# Substitutions in a minibinder against an ASCH domain-containing protein

The target is an ASCH domain-containing protein.

Target sequence: MILGFSTVFPWGGKEPKFTHFPQKILDGRKIHTARIDEHDRWRPGRIIQFSIGVRTRNYKQFALGRCNRASQLIIDPNKERVSISFGETVYRGAGVLEFAKNDGFDSLEDFWRWFNKPFEGKLIYWTLFENGSVKDE

Starting minibinder sequence: QFLKFKFEGEADADAADMLFVSLLTAYQEKGRKDPELREQYLSLLDQYKAFAEKNPEYAEDYEDFAGAIQ

This is the structural model for those sequences.
Amino acid sequence: MILGFSTVFPWGGKEPKFTHFPQKILDGRKIHTARIDEHDRWRPGRIIQFSIGVRTRNYKQFALGRCNRASQLIIDPNKERVSISFGETVYRGAGVLEFAKNDGFDSLEDFWRWFNKPFEGKLIYWTLFENGSVKDE
Amino acid sequence: QFLKFKFEGEADADAADMLFVSLLTAYQEKGRKDPELREQYLSLLDQYKAFAEKNPEYAEDYEDFAGAIQ
Repeated sequence: MILGFSTVFPWGGKEPKFTHFPQKILDGRKIHTARIDEHDRWRPGRIIQFSIGVRTRNYKQFALGRCNRASQLIIDPNKERVSISFGETVYRGAGVLEFAKNDGFDSLEDFWRWFNKPFEGKLIYWTLFENGSVKDE
Repeated sequence: QFLKFKFEGEADADAADMLFVSLLTAYQEKGRKDPELREQYLSLLDQYKAFAEKNPEYAEDYEDFAGAIQ
């Protein structure tokens, strides 16, 4: 399955603010991502094609891996709360920073700008394949 | 010589996803000008479209692959 990542934040205005999500994935700073999964397609064992420029002529796979966990995820910006696996793990207020950094955000400000509406879906974790990285051109 | 891909389930769809990316990567390495690679990709895309029409959970994947070849 393709897992696409944005390289710029939508609020950068005239000067792009880069996400650096591909490099953060490759070096282990980003260890999970949130996706809507209404058809329950994200499950342990699923092959992941980590990509940028999805639906464009600039499409590029930058890594290959396998889903090792897909947990139920609720993010509530109004309560500053993140719930994983139906509340088995919960982050609140300032405690959300740990989750946000593991999701590839450098600050809570960026995280809440990204998740500015209630989210429900899957928290996808992976193991990268050895030599799964695509060399830069 | 176009590949025929049999879509009988999730594993076949995953194999198609890998083939799309392989064809697209090769096409891009050749400056997006190789007509045989483009034809192989478009043939697979037509088969995937038919599969996605019967299996709506794959409709988004079809749109992703269709957009990438334009």

All structures and binding outcomes described here are computational predictions, not measurements.

## M18E

The M18E substitution in helix 1 of the binder weakens the modelled interaction. M18 packs against target Q49 and L64, both in strands, whereas the mutant cannot be placed on the target with confidence. A carboxylate is probably a poor replacement for a nonpolar side chain beside a leucine. The starting design remains the running best.

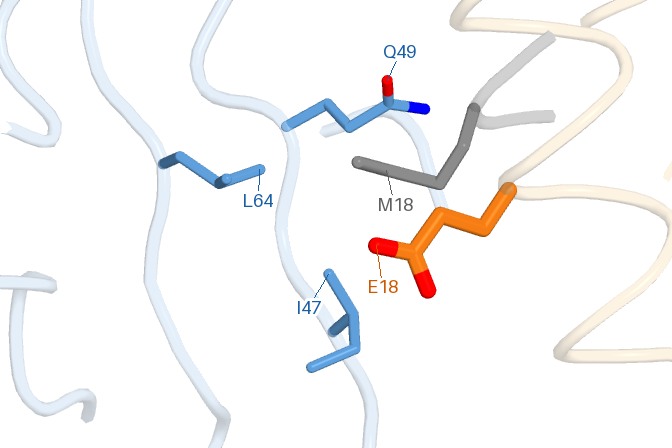
M18E overlaid on the earlier pose, with the old side chain in gray, the new one in orange and target residues I47, Q49 and L64 in blue. Each close-up shows one of several predicted models, with close polar atoms joined by dashes; the text goes by what most predictions agree on, which may be fewer bonds.

## E10P + D17Y + E57H

Predicted binding is weaker with E10P + D17Y + E57H, and the set is discarded. In binder helix 1, E10 forms salt bridges with target R43 and R46, and D17 has a backbone-mediated hydrogen bond with target Q49. In helix 3, E57 contacts target H39 and R41. The mutant has no reliable pose. Lost negative charge or a helix disturbed by proline could be responsible, but the effects cannot be separated.

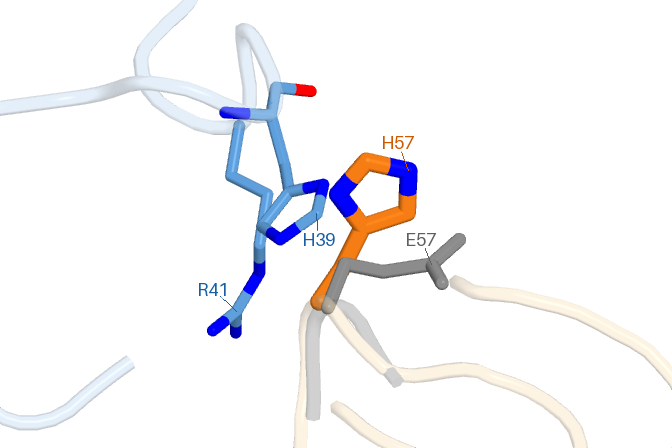
E57H overlaid on the earlier pose, with target H39 and R41.

## D14Y + E57Y + A68H

The combination D14Y + E57Y + A68H is predicted to be deleterious and is not kept. It removes the salt bridge from binder D14 to target R46, replaces E57 beside target H39 and R41, and puts a ring where the small A68 meets target Y59. No dependable binding mode emerges, so charge loss and crowding both remain possible causes.

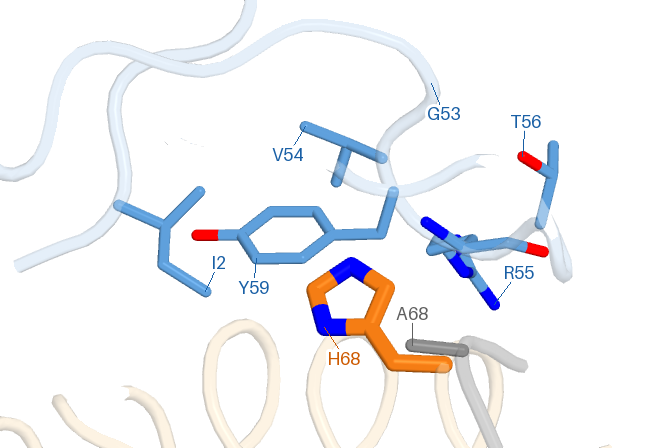
A68H with target I2, G53, V54, R55, T56 and Y59.

## M18F

With M18F, the modelled interaction gets stronger. Binder F18 retains the methionine's packing against target Q49 and L64 and also reaches I47. A broad, rigid ring appears to cover this largely nonpolar strand surface better than a flexible chain does. This mutant becomes the running best.

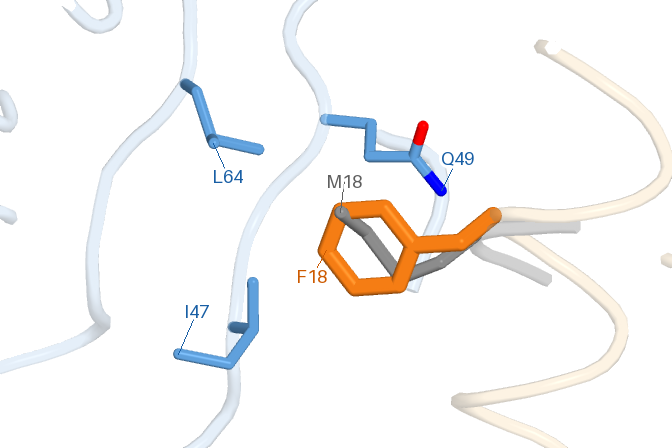
M18F with target I47, Q49 and L64.

## F18N

F18N gives weaker predicted binding. The shorter, polar asparagine still touches target I47 but no longer packs on Q49 or L64. Binder E10 also loses its salt bridges to target R43 and R46, and new packing by binder V21 and F65 does not compensate. As with M18E, the result suggests that position 18 needs a sizeable hydrophobic group. F18 stays.

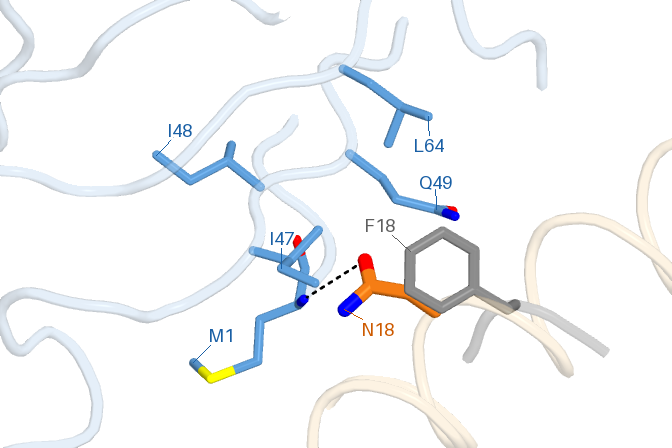
F18N with target M1, I47, I48, Q49 and L64.

## D61N

D61N, in binder helix 3, is predicted to be strongly deleterious. D61 forms a salt bridge with R41 in a target loop, and the mutant's position on the target is uncertain. Because asparagine preserves the size of aspartate while removing its charge, the charge is probably what matters. D61 is retained.

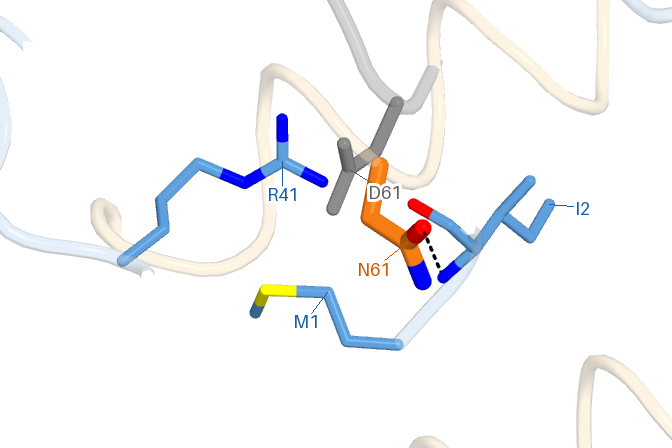
D61N with target M1, I2 and R41.

## D64A

Predicted binding is stronger after D64A, also in helix 3. The aspartate's packing on target V54 and R55 and its salt bridge to R55 give way to a hydrogen bond between the backbones of binder A64 and target R55. Binder V21, S22 and T25 gain contacts with target I2, Q49 and Y59, respectively, while E10 loses its salt bridges. The small, helix-favoring alanine may let the binder settle closer to this target loop. The substitution joins the running best.

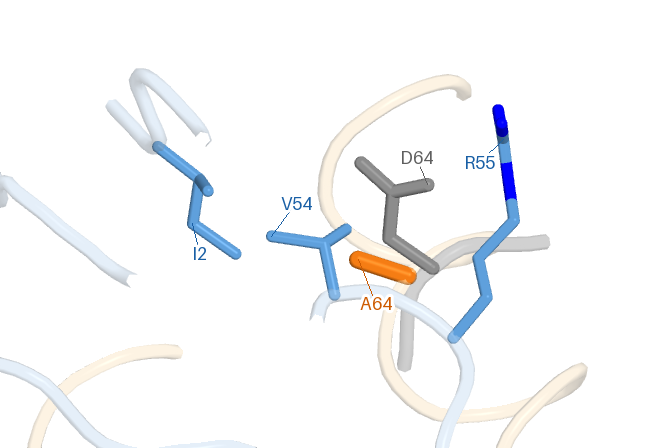
D64A with target I2, V54 and R55.

## D17M

D17M is predicted to be beneficial. In the running best, D17 of helix 1 only grazes target M1, whereas methionine packs on both M1 and Q49. A longer, nonpolar chain plausibly suits the target's N-terminal methionine better than a carboxylate. Nearby contacts also shift: binder E10 regains its salt bridges to target R43 and R46, while D14 loses its own to R46. M17 is carried forward.

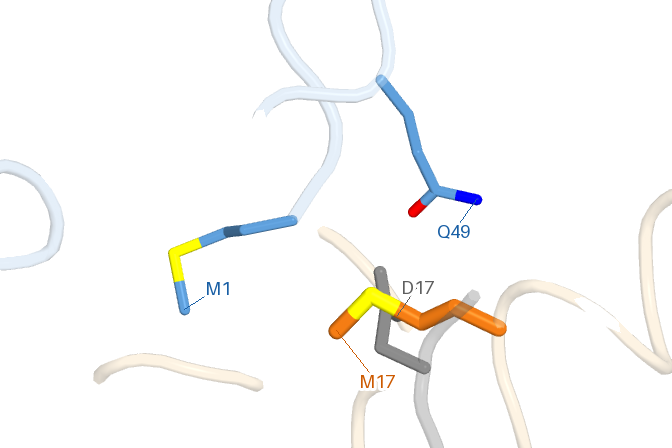
D17M with target M1 and Q49, the old binder overlaid on the new pose.

## F65H

The modelled interaction is essentially unchanged by F65H. Binder F65, in helix 3, packs on target I2 and Y59, and histidine keeps only the I2 contact. Other gains and losses, including a new backbone hydrogen bond between binder G67 and target R57, may balance out. A smaller, more polar ring seems tolerated, but the running best keeps F65.

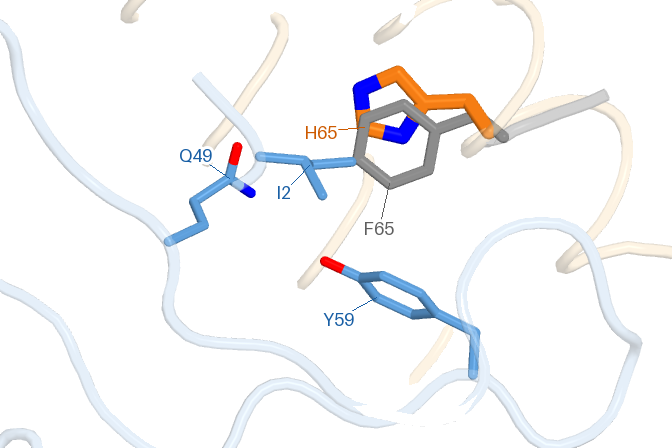
F65H with target I2, Q49 and Y59.

## E60L

E60L makes predicted binding much weaker and is rejected. In the running best, E60 of helix 3 lies against target R41 and forms a salt bridge with it. Leucine cannot pair with that charge, and the mutant yields no trustworthy pose. Together with D61N, this points to R41 as an anchor that needs both neighboring binder acids.

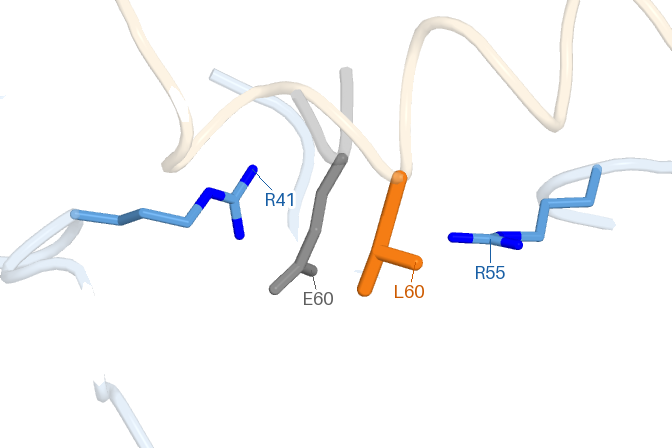
E60L overlaid on the earlier pose, with target R41 and R55.

## L24T

L24T is predicted to be neutral. Binder L24, in helix 1, packs on target Y59, which the shorter threonine scarcely reaches. That packing therefore seems to contribute little. The running best is unchanged.

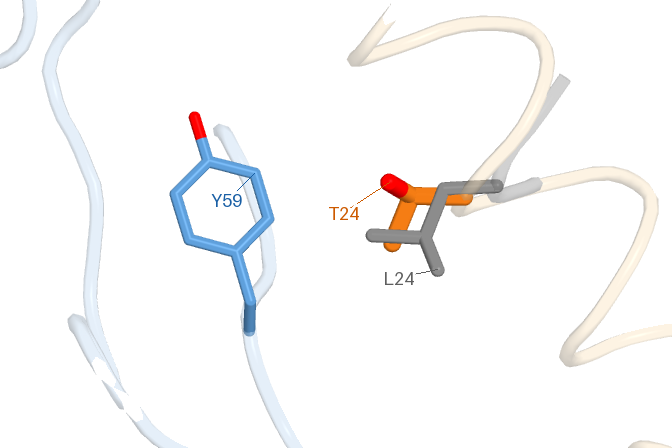
L24T with target Y59.

## F20L + G67A

The pair F20L + G67A strengthens the modelled interaction. Binder position 20, in helix 1, has no persistent target contact with either side chain. In helix 3, G67 only brushes target R55, T56 and R57, whereas A67 packs on R55. Binder D61 also gains packing on target I2. Alanine may add contact and steady the helix, but an indirect effect of L20 cannot be excluded. Both substitutions are kept.

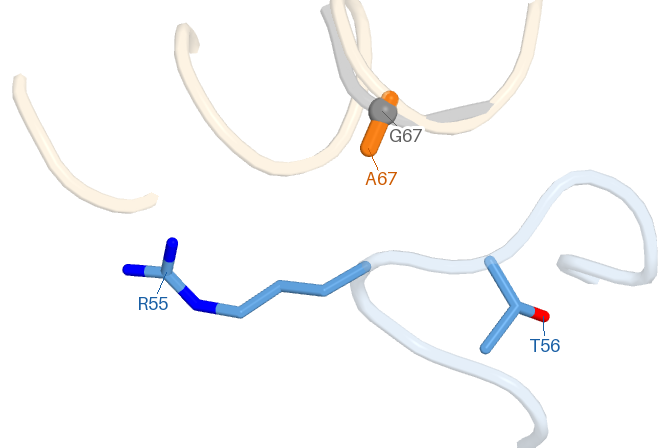
G67A with target R55 and T56.

## E8K + L24I + Y48F

E8K + L24I + Y48F is predicted to be beneficial. Binder positions 8, in a loop, and 48, in helix 2, make no lasting target contact before or after, and I24 touches target Y59 less than leucine does. Binder F18 regains packing on target Q49, while M17, D61 and F65 each lose some packing. These contacts do not explain the gain, and no single substitution can be credited. All three enter the running best.

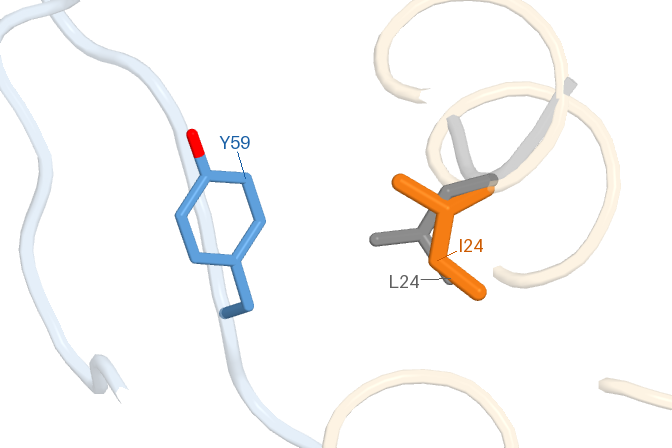
L24I with target Y59.

## I24R

With I24R, the modelled interaction gets much weaker. Arginine packs on target Y59 where isoleucine hardly does, but binder Q28 and R32 lose hydrogen bonds to the backbones of target Y59 and R57, and binder A68 loses its packing on Y59. Since leucine, threonine and isoleucine are all accommodated, the likely problem is a long, positive side chain disturbing an arginine-rich target loop. I24 stays.

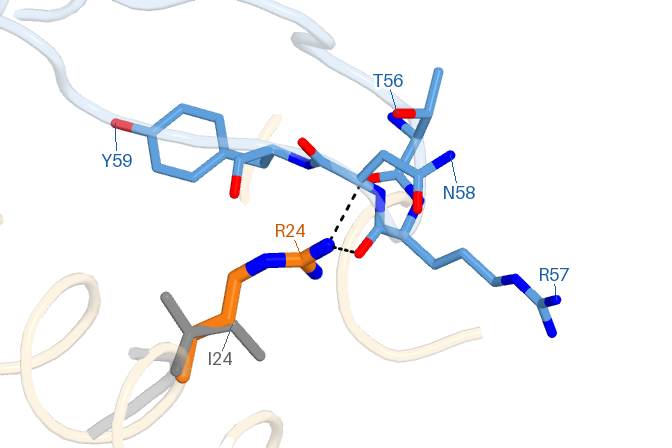
I24R with target T56, R57, N58 and Y59.

## R32F + E63D

Predicted binding is about the same with R32F + E63D. In a binder loop, F32 preserves the packing on target R57 and removes a close approach of like charges, but gives up a hydrogen bond to the R57 backbone. These effects may cancel. In helix 3, D63 reproduces the packing and salt bridge of E63 with target R55. Neither substitution is adopted.

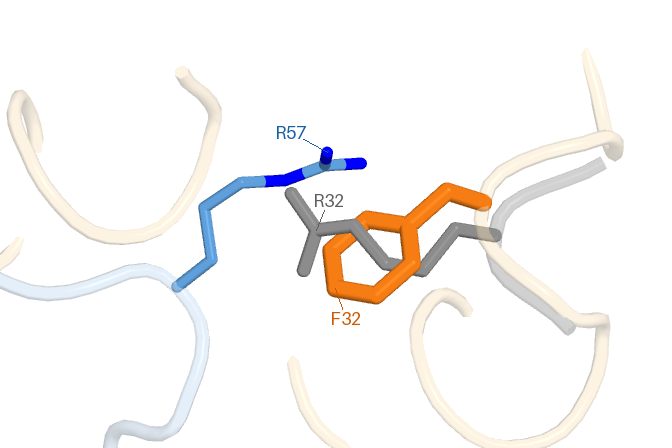
R32F with target R57.

## A68Y

A68Y, near the end of binder helix 3, is predicted to be highly deleterious. Tyrosine keeps the alanine's contact with target Y59 and adds packing on R57, yet binder R32 loses its hydrogen bond to the R57 backbone. The ring may be too large to fit without displacing the loop, consistent with the earlier mutant containing A68H. The running best keeps A68.

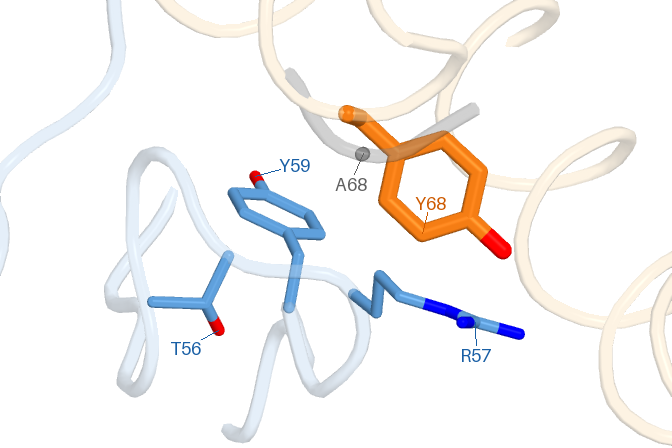
A68Y with target T56, R57 and Y59.

## D14W

Predicted binding is far weaker for D14W, in helix 1. Both aspartate and tryptophan pack on target I47, so the larger side chain gains no new partner. Meanwhile, binder E10 loses its salt bridge to target R43, Y58 its hydrogen bond to R46, and E60 its packing on R41. Added bulk or lost charge may unsettle this basic patch, which would also fit the mutant containing D14Y. D14 is retained.

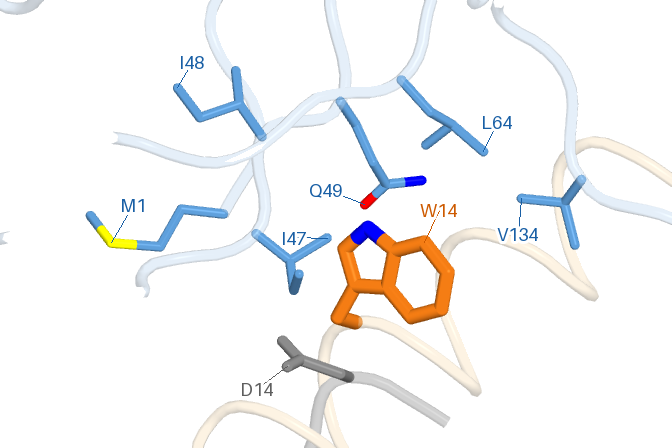
D14W with target M1, I47, I48, Q49, L64 and V134.

## F18D + D61W

F18D + D61W greatly weakens the modelled interaction and is discarded. Binder F18 covers target I47, Q49 and L64, while binder D61 packs on target M1, hydrogen-bonds to the I2 backbone and pairs with R41. No convincing pose remains once they are replaced. Earlier single substitutions show that both sites are sensitive, so both probably contribute.

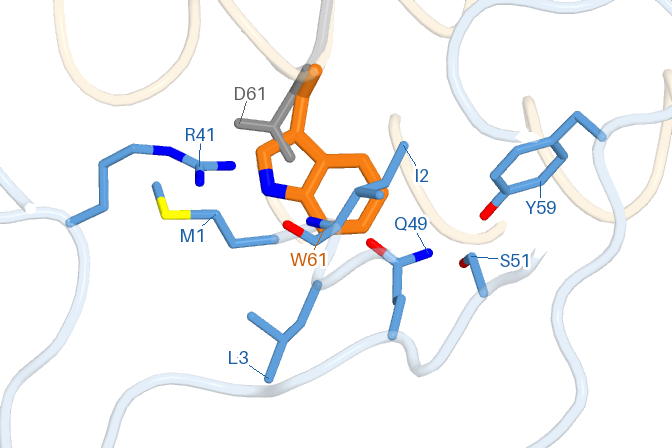
D61W overlaid on the earlier pose, with target M1, I2, L3, R41, Q49, S51 and Y59.

## V21T

V21T, in binder helix 1, leaves predicted binding effectively unchanged. Threonine, similar in shape to valine, keeps the packing on target Q61 and adds a hydrogen bond to Q49, while binder F65 regains contact with target Y59. The new bond may only repay the cost of taking a hydroxyl out of water. V21 stays.

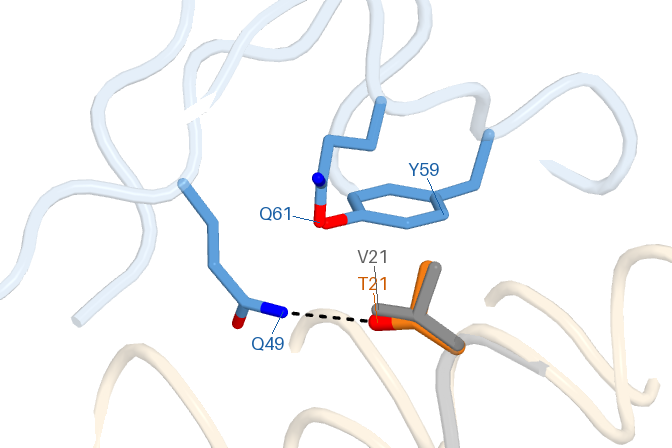
V21T with target Q49, Y59 and Q61.

## Final design

The best design overall carries E8K + D17M + F18 in place of M18, together with F20L + L24I + Y48F + D64A + G67A. Its predicted binding is much stronger than that of the starting design, and its interface is modelled with confidence.

Final sequence: QFLKFKFKGEADADAAMFLLVSLITAYQEKGRKDPELREQYLSLLDQFKAFAEKNPEYAEDYEAFAAAIQ

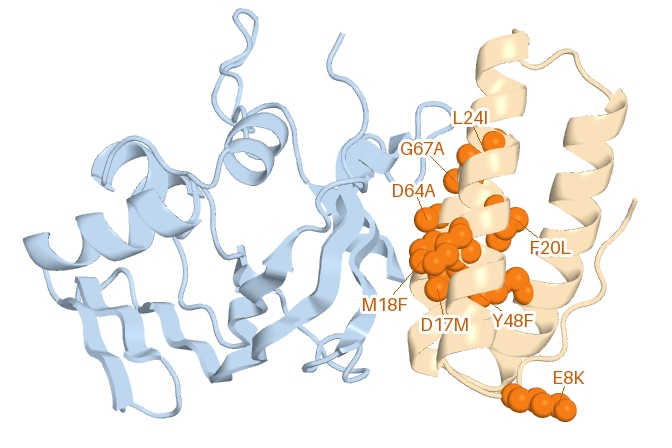
The final complex, with the target in pale blue, the binder in pale orange and side chains that differ from the start as orange spheres.

## What the target wants from a binder

The predictions favor hydrophobic side chains from binder helix 1 against the target's strands: phenylalanine at 18 over I47, Q49 and L64, and methionine at 17 against M1. Polar or acidic residues at 18 are disfavored.

They also favor acids facing the target's arginines. Binder E60 and D61 at target R41 are the best supported, since replacing either sharply weakens predicted binding. Binder E10 and E57 pair with target R43 and R46, and E63 with R55, although their individual contributions are not isolated.

Along the target loop from V54 to Y59, small binder side chains appear to work best. Alanine at 64 is preferred even to a salt-bridging aspartate, and alanines at 67 and 68 fit, while binder Q28 and R32 hydrogen-bond to the loop's backbone. Binder positions 21 and 65 accept more polar residues of similar shape. Large aromatics at 14 or 68 and arginine at 24 are best avoided, as each accompanies the loss of neighboring polar contacts in the models.